User: How can a small helical binder grip a surface where greasy side chains lie among charged ones? The target is the bacterial transcriptional regulator WalR.

Target sequence: MAELLILTPATGGSVEVLPALGLLTHKVRVLPMEPSALVDAPDADVVLLDARRDLVAARTTCRLLHATGLTVPLVLVLTEGGLTVVNHEWGADDLLLENASPAEVEARLRLVVERSARGPADDSPQEISAGELAIDAGGYTARLRGRPIDLTYKEFELLKYLVQHPGRVFTRAQLLQEVWGYDYYGGTRTVDVHVRRLRAKLGPEHEQLIGTVRNVGYRFDPPKDRVAESGSESGSQGSAAPVTSGG

Starting minibinder: MSLEEEIQAAVDAEENPEDRGEARRMLNLHQQMEEELVIARGDGKARRALYRMIDQLRELFYELVEEIRNQ

Predicted complex (target, then binder):
């Protein structure tokens, strides 16, 4: 039995948004899409977001929820028309049509809760390491030499994206699209400002982890060990940490 | 002083971890709403909703500040 939070502009209660809930035994709270609900959402196992009537407001609310650090599954309640508009950038974990049967609602809620309890995909690391930098993708935290780095949401997302693609060069436009989204119309200077903030927060010993490629953009430059000495196998035992060959 | 600057000052000054965390979430929310205003350029309905949310956030923040002062 799950505790559900419904975010909706509707005033007719949970059954207006998702009629099947009237035949189910979940505890349901209904809140408006307002800052008080977004800043201090009540404890819930799943957030259901009403995306039936205003897809722009729903997409905005998804981004606002993630900015405040949502840690539970997010499920959109849509009409069929919304199915052609929603994409991975919304950050939802699953979808429901408003006319879904009680059985479908139960199944999707069970699966999304179970997936959340097990974490991301099996071969995706929860922690990404690059030398002294460690990123907890699921916990939205970064550490440097074991010490937390105080990042804003967008600074964290930018750092994570670069670290996930080590050595790969991204243009300012690419970073703007991937971190701020396809709908963002702000200038690419936003990327430069965030890179500057990241470098300052990494400090002088680690600011080089984010490299500038002149006239192109930015890259994460991992602190790679030398590969010139295969006979330095004693060095590999000296590191003691297993090295994953992922890439 | 802008609302963002006021919330940032509360984050920097507040020693109580729960109050600081709440102020931090308000700061992140405000910054994201400003970005959404850029996205909503040319969409008057969306912009009005965002401005209403910013006004609501201002009221929420000042309630937090008043609660802290009354302790």
């Amino acid at each position: 039995m799950a505790e559900l939070l419904i975010l909706t502009p509707a005033t007719g209660g949970s059954v207006e948004v998702l009629p099947a809930l009237g035949l189910l035994t979940h505890k349901v709270r209904v809140l408006p899409m307002e800052p008080s609900a977004l800043v201090d959402a009540p404890d819930a196992d799943v957030v259901l977001l009403d995306a039936r009537r205003d897809l722009v407001a729903a997409r905005t609310t998804c981004r606002l929820l993630h900015a405040t650090g949502l840690t539970v599954p997010l499920v959109l309640v849509l009409t069929e028309g919304g199915l052609t508009v929603v994409n991975h950038e919304w950050g939802a974990d699953d979808l429901l049509l408003e006319n879904a049967s009680p059985a479908e609602v139960e199944a999707r809620l069970r699966l999304v809760v179970e997936r959340s309890a097990r974490g991301p995909a099996d071969d995706s690391p929860q922690e990404i390491s690059a030398g002294e930098l460690a990123i907890d993708a699921g916990g939205y935290t970064a550490r440097l030499r074991g010490r937390p780095i105080d990042l804003t949401y967008k600074e964290f997302e930018l750092l994570k994206y670069l670290v996930q693609h080590p050595g790969r060069v991204f243009t300012r436009a690419q970073l703007l699209q991937e971190v701020w989204g396809y709908d963002y119309y702000g200038g690419t200077r936003t990327v430069d400002v965030h890179v500057r903030r990241l470098r300052a927060k990494l400090g002088p010993e680690h600011e080089q982890l984010i490299g500038t490629v002149r006239n192109v953009g930015y890259r994460f430059d991992p602190p790679k060990d030398r590969v010139a000495e295969s006979g330095s196998e004693s060095g590999s035992q000296g590191s003691a940490a297993p090295v994953t060959s992922g890439g | 002083m802008s609302l963002e600057e006021e919330i940032q000052a509360a984050v920097d000054a507040e020693e109580n971890p729960e109050d600081r965390g709440e102020a931090r979430r308000m700061l992140n929310l405000h910054q994201q709403m400003e970005e959404e205003l850029v996205i909503a350029r040319g969409d008057g309905k969306a912009r009005r909703a965002l401005y209403r949310m910013i006004d609501q956030l201002r009221e929420l923040f000042y309630e937090l500040v008043e609660e802290i002062r009354n302790q």

Advisor: It has to cover the greasy parts without stranding a charge away from water or a partner. Structures and binding effects here are all computed, and none has been tested experimentally.

User: What do the binder swaps Met26Phe and Gln56His do?

Advisor: Computed binding goes down sharply. Met26 in helix 2 rests on target Val39, and Gln56 in helix 3 on target Glu34 and Pro35. The mutant has no reliable placement, perhaps because rings fit less readily than flexible chains.

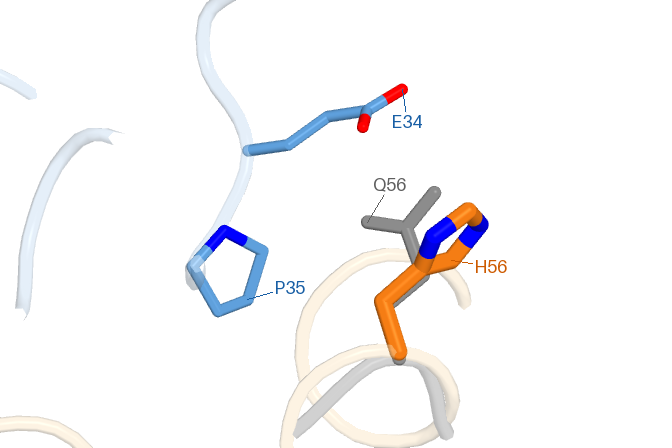
Gln56His overlaid on the earlier pose by target Glu34 and Pro35, with the old side chain gray, the new orange and target residues blue. Only one of the repeated predictions is pictured each time, with dashes for its possible hydrogen bonds; the text follows the consensus of the predictions, so the two can differ.

User: What about Leu3Phe with Gln31Glu?

Advisor: This mutant is a better predicted binder and becomes the best design so far. In helix 2, Gln31 only grazes target Thr152, whereas Glu31 hydrogen-bonds to it, and binder Val38 gains packing against target Tyr184. Position 3 in helix 1 makes no lasting contact either way. The carboxylate, a good hydrogen-bond acceptor, may explain the gain, though neither swap is tested alone.

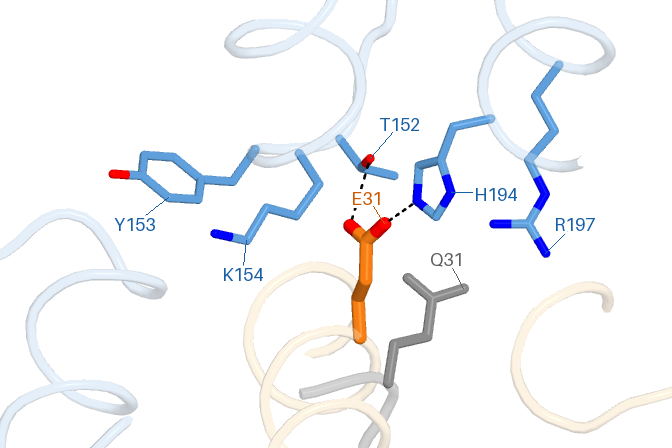
Gln31Glu with target Thr152, Lys154, His194 and Arg197.

User: And Arg25Glu plus Glu31His on that design?

Advisor: The calculation strongly disfavors them. Arg25 in helix 2 donates a hydrogen bond to the backbone of target Val39, which glutamate cannot do, and Glu31's bond to target Thr152 is also at stake. No dependable complex emerges.

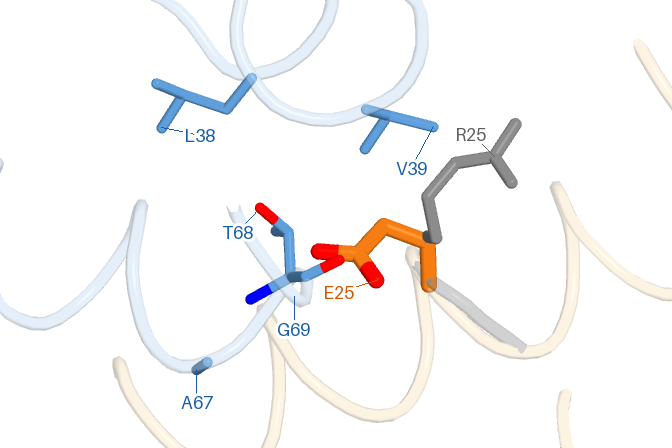
Arg25Glu overlaid on the earlier pose near target Leu38, Val39 and Thr68.

User: How do Glu22Gly and Lys45Tyr fare?

Advisor: They make a far poorer predicted binder, with no trustworthy pose. Glu22 in helix 2 sits near the like-charged target Asp40; glycine removes that repulsion but may loosen the helix. In helix 3, tyrosine cannot reproduce Lys45's salt bridge to target Asp54.

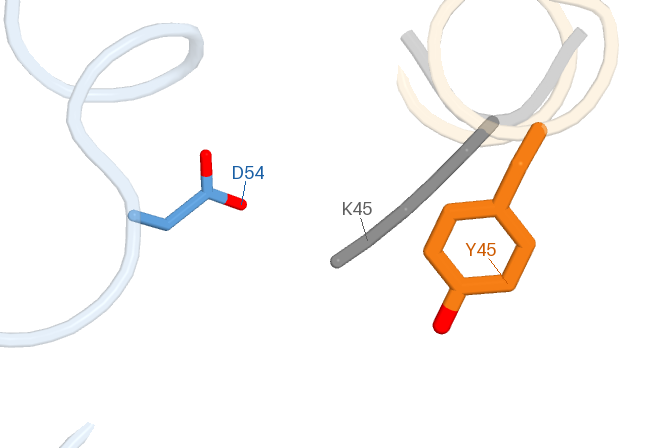
Lys45Tyr overlaid on the earlier pose beside target Asp54.

User: Suppose the swaps are Arg25Tyr and Leu29Ile?

Advisor: Computed binding goes down, and the binder docks differently. Leu29 in helix 2 nestles among target Pro35, Leu38, Leu64 and Thr68, while Ile29 keeps only Pro35. Tyr25 lies against target Val56, Ala57 and Thr60, giving up the Val39 backbone bond. Either that loss or isoleucine's different branching could drive the shift.

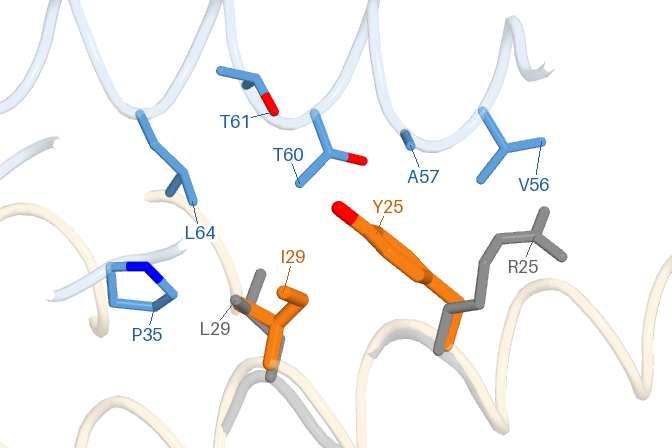
Leu29Ile and Arg25Tyr, with the old binder overlaid on the new pose, near target Pro35, Val56, Ala57 and Thr60.

User: What happens with Val11Gln and Leu29Arg?

Advisor: The pair is heavily disfavored by the calculation, which finds no convincing pose. Val11 in helix 1 merely brushes target Asp150. Arg29 brings a charge to leucine's largely nonpolar site, probably the greater cost.

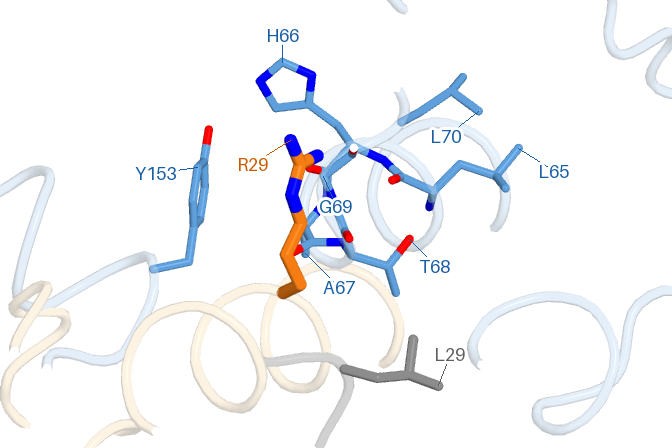
Leu29Arg overlaid on the earlier pose near target Ala67, Thr68 and Tyr153.

User: And Leu29Ala with Val38Thr?

Advisor: Computed binding falls steeply, and docking becomes uncertain. Alanine would leave much of Leu29's site empty. Val38 in helix 2 lies against the target's Tyr184, Tyr185 and Gly186 loop, where threonine would replace a methyl with a hydroxyl.

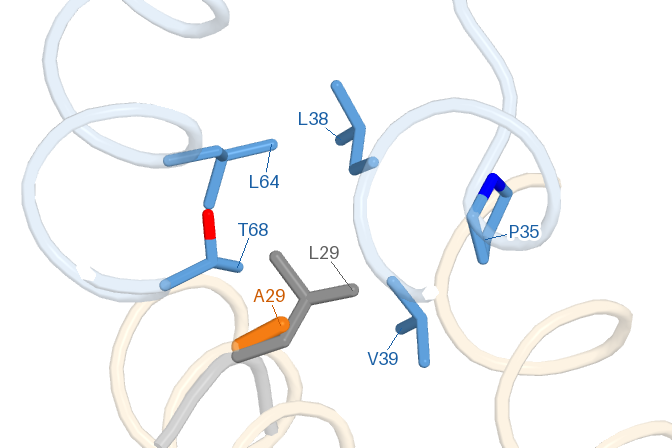
Leu29Ala overlaid on the earlier pose among target Pro35, Leu38, Leu64 and Thr68.

User: How about Glu4Ala and Leu29Phe?

Advisor: This is a much poorer predicted binder, without a reliable pose. Alanine cannot make the salt bridge from Glu4 in helix 1 to target Arg197. Phenylalanine stays greasy but may be the wrong shape for Leu29's site.

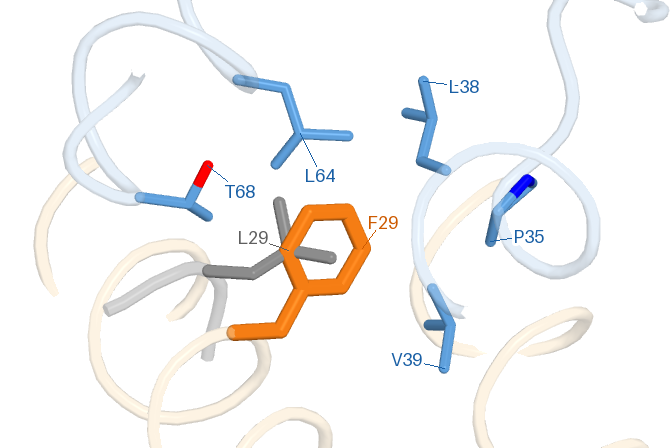
Leu29Phe among target Pro35, Leu38, Leu64 and Thr68.

User: What comes of Asp43Ile with Gln56Asn?

Advisor: The calculation disfavors them by a wide margin and leaves the placement unresolved. Asp43, in a binder loop, hardly meets target Val56, so its contacts explain little. The shorter Asn56 may fail to reach target Glu34 and Pro35.

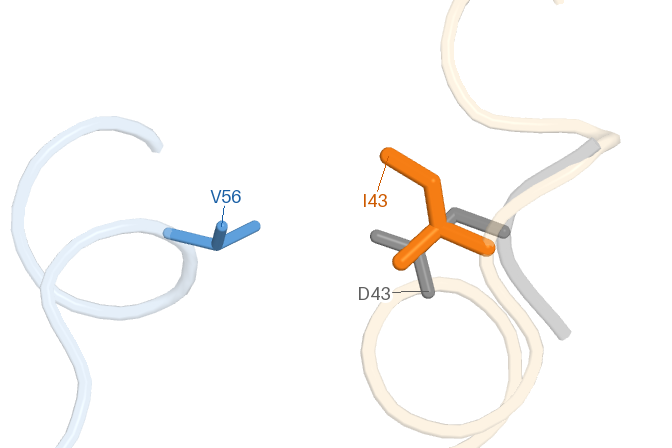
Asp43Ile overlaid on the earlier pose near target Val56.

User: And Met33Leu with Ile39Lys, both in helix 2?

Advisor: Computed binding drops a long way, with no credible complex. Binder Met33 touches target Pro35 and Leu64, and Ile39 touches target Tyr184. Leucine keeps the nonpolar character, whereas lysine adds a charge near target Arg63 that may be unwelcome.

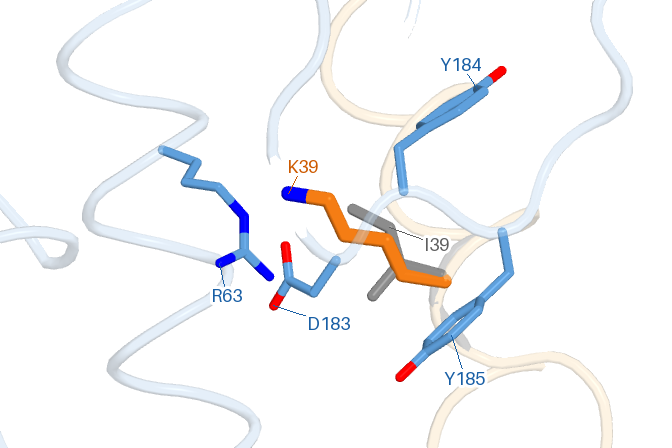
Ile39Lys overlaid on the earlier pose near target Arg63, Asp183 and Tyr184.

User: What do Glu31Arg and Gln32His give?

Advisor: A far poorer predicted binder, whose pose is uncertain. Arg31 reverses the charge that bonds to target Thr152, near the target's basic Lys154. Gln32 in helix 2 lies along target Arg63, Leu64 and Ala67, where a ring may fit badly.

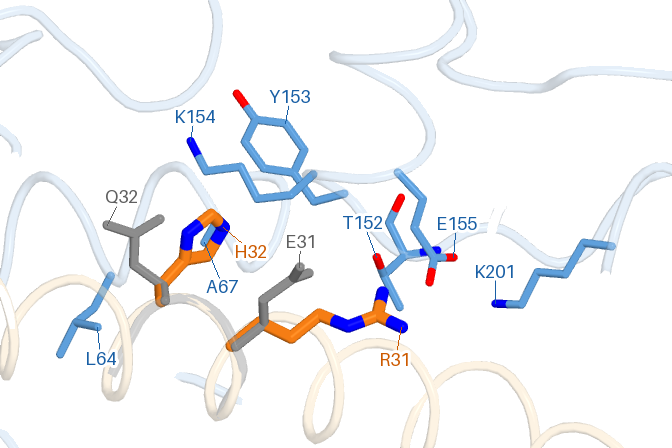
Gln32His and Glu31Arg overlaid on the earlier pose near target Leu64, Ala67, Thr152 and Lys154.

User: What of Glu4Trp with Met53Phe?

Advisor: They are strongly disfavored by the calculation, and no firm pose remains. Tryptophan cannot form Glu4's salt bridge to target Arg197. Met53 in helix 3 fits against target Pro35 and Leu64, which a stiff ring might crowd.

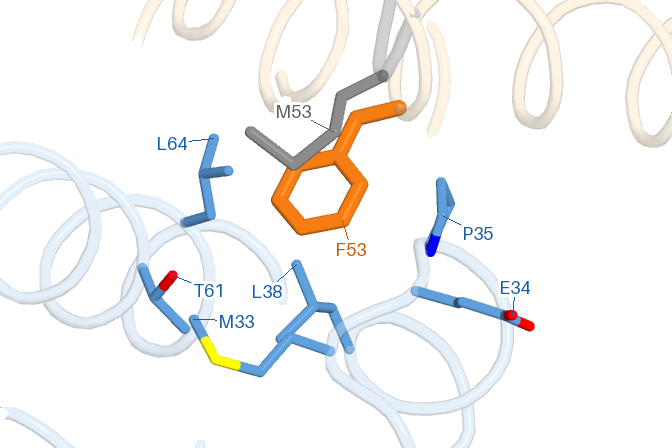
Met53Phe near target Glu34, Pro35, Leu38 and Leu64.

User: How does Glu22Arg do alongside Met33Leu?

Advisor: Computed binding goes up, making this the best design so far. Arg22 turns repulsion from target Asp40 into packing and a salt bridge, the likeliest source of the gain, although it is not isolated. Leu33 keeps target Leu64 but loses Pro35, and binder Met53 picks up target Glu34. Since leucine is tolerated here, suspicion for the earlier loss leans toward Ile39Lys.

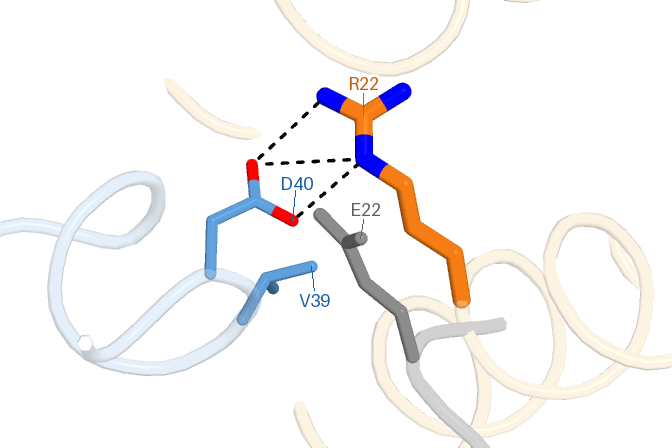
Glu22Arg beside target Val39 and Asp40.

User: From there, what about Arg22His and Arg24Asn?

Advisor: The mutant is a much poorer predicted binder. His22 touches target Val39 and hydrogen-bonds to Asp40, but the salt bridge is gone. Arg24 in helix 2 pairs with target Asp150, whereas Asn24 finds no lasting partner. Binder Leu60 also loses target Val39. These acidic sites seem to want a long, positive side chain.

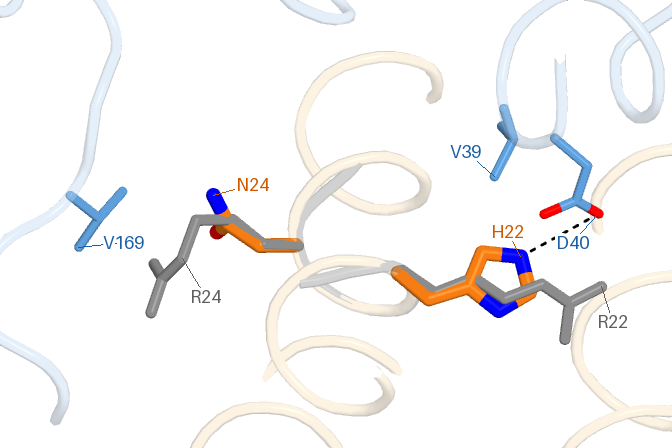
Arg24Asn and Arg22His, with the old binder overlaid on the new pose, near target Val39, Asp40 and Val169.

User: And Leu33Val with Leu50Ile?

Advisor: Computed binding goes down greatly. The shorter Val33 scarcely reaches target Leu64, and Ile50 in helix 3 loses leucine's faint touch on target Thr60. Binder Val38 and Met53 lose target Tyr184 and Glu34, respectively, despite a new salt bridge from binder Arg20 to target Asp150. Both new side chains branch close to the backbone, which may also strain the helices.

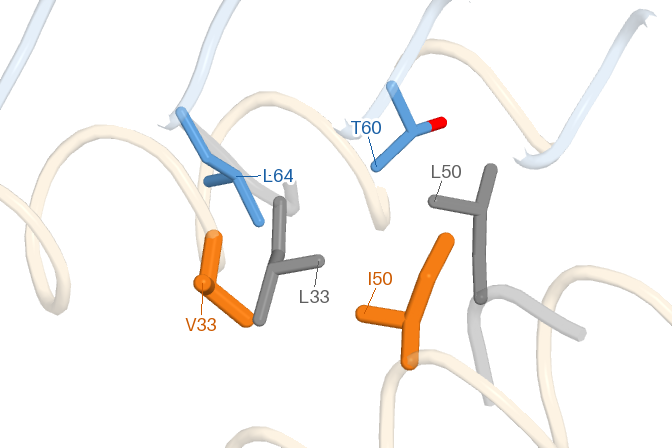
Leu33Val and Leu50Ile near target Thr60 and Leu64.

User: What do Ile39Leu and Lys45Gln do?

Advisor: Computed binding is essentially unchanged, so neither swap is kept. Ile39 now only skims target Arg63 and Asp183, while Leu39 settles against target Tyr184. Gln45 gives up the salt bridge to target Asp54, and binder Arg22 loses packing on target Asp40. Gains and losses may cancel.

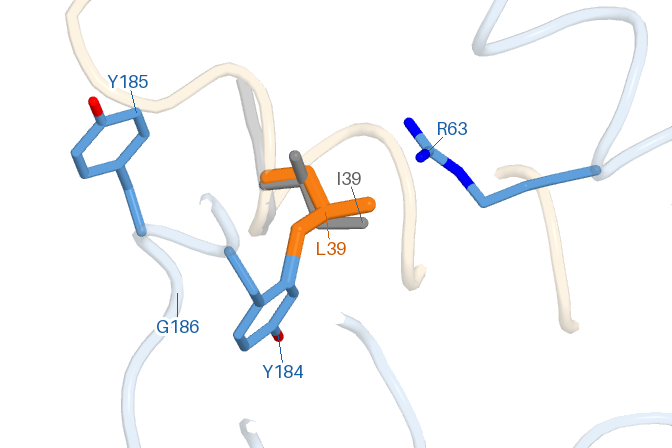
Ile39Leu, with the old binder overlaid on the new pose, near target Arg63, Tyr184 and Tyr185.

User: Which design comes out best overall?

Advisor: The one carrying Leu3Phe, Glu22Arg, Gln31Glu and Met33Leu. It is a better predicted binder than the start, with a confidently modeled interface in which Glu31 now hydrogen-bonds to target His194.

Final sequence: MSFEEEIQAAVDAEENPEDRGRARRMLNLHEQLEEELVIARGDGKARRALYRMIDQLRELFYELVEEIRNQ

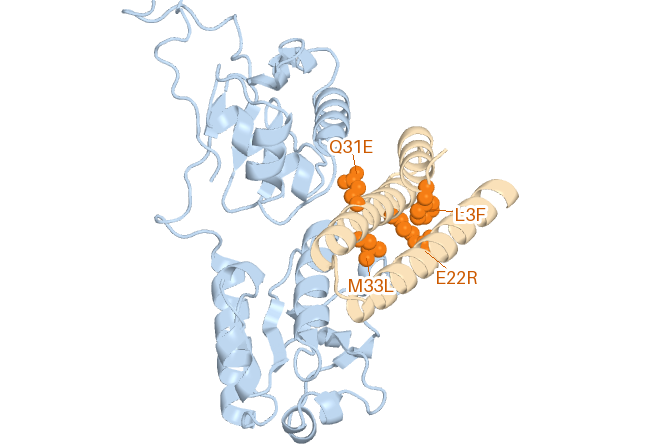
The whole final complex, with the target pale blue, the binder pale orange and side chains that differ from the start as orange spheres.

User: So what does this target want from a binder?

Advisor: The predictions favor flexible nonpolar side chains over the target's Pro35, Leu38, Val39 and Leu64: binder Leu29, Met26, Met53, Leu57, Leu60 and leucine or methionine at 33. Binder Gln32 and Gln56 line that patch, and Val38 meets target Tyr184.

Around it, they favor matched charges: binder Arg22 with target Asp40, Arg24 with Asp150, Glu4 with Arg197 and Glu36 with Arg63. Binder Arg25 bonds to the target's Val39 backbone, Glu31 to Thr152 or His194, and Glu35 to Trp180. The Lys45 salt bridge appears more negotiable.

They argue against rings, charges or shortened side chains in the greasy patch, especially at binder position 29, and against stripping the arginines or reversing Glu31's charge. Because every mutant carries two swaps, each single-position preference remains an inference.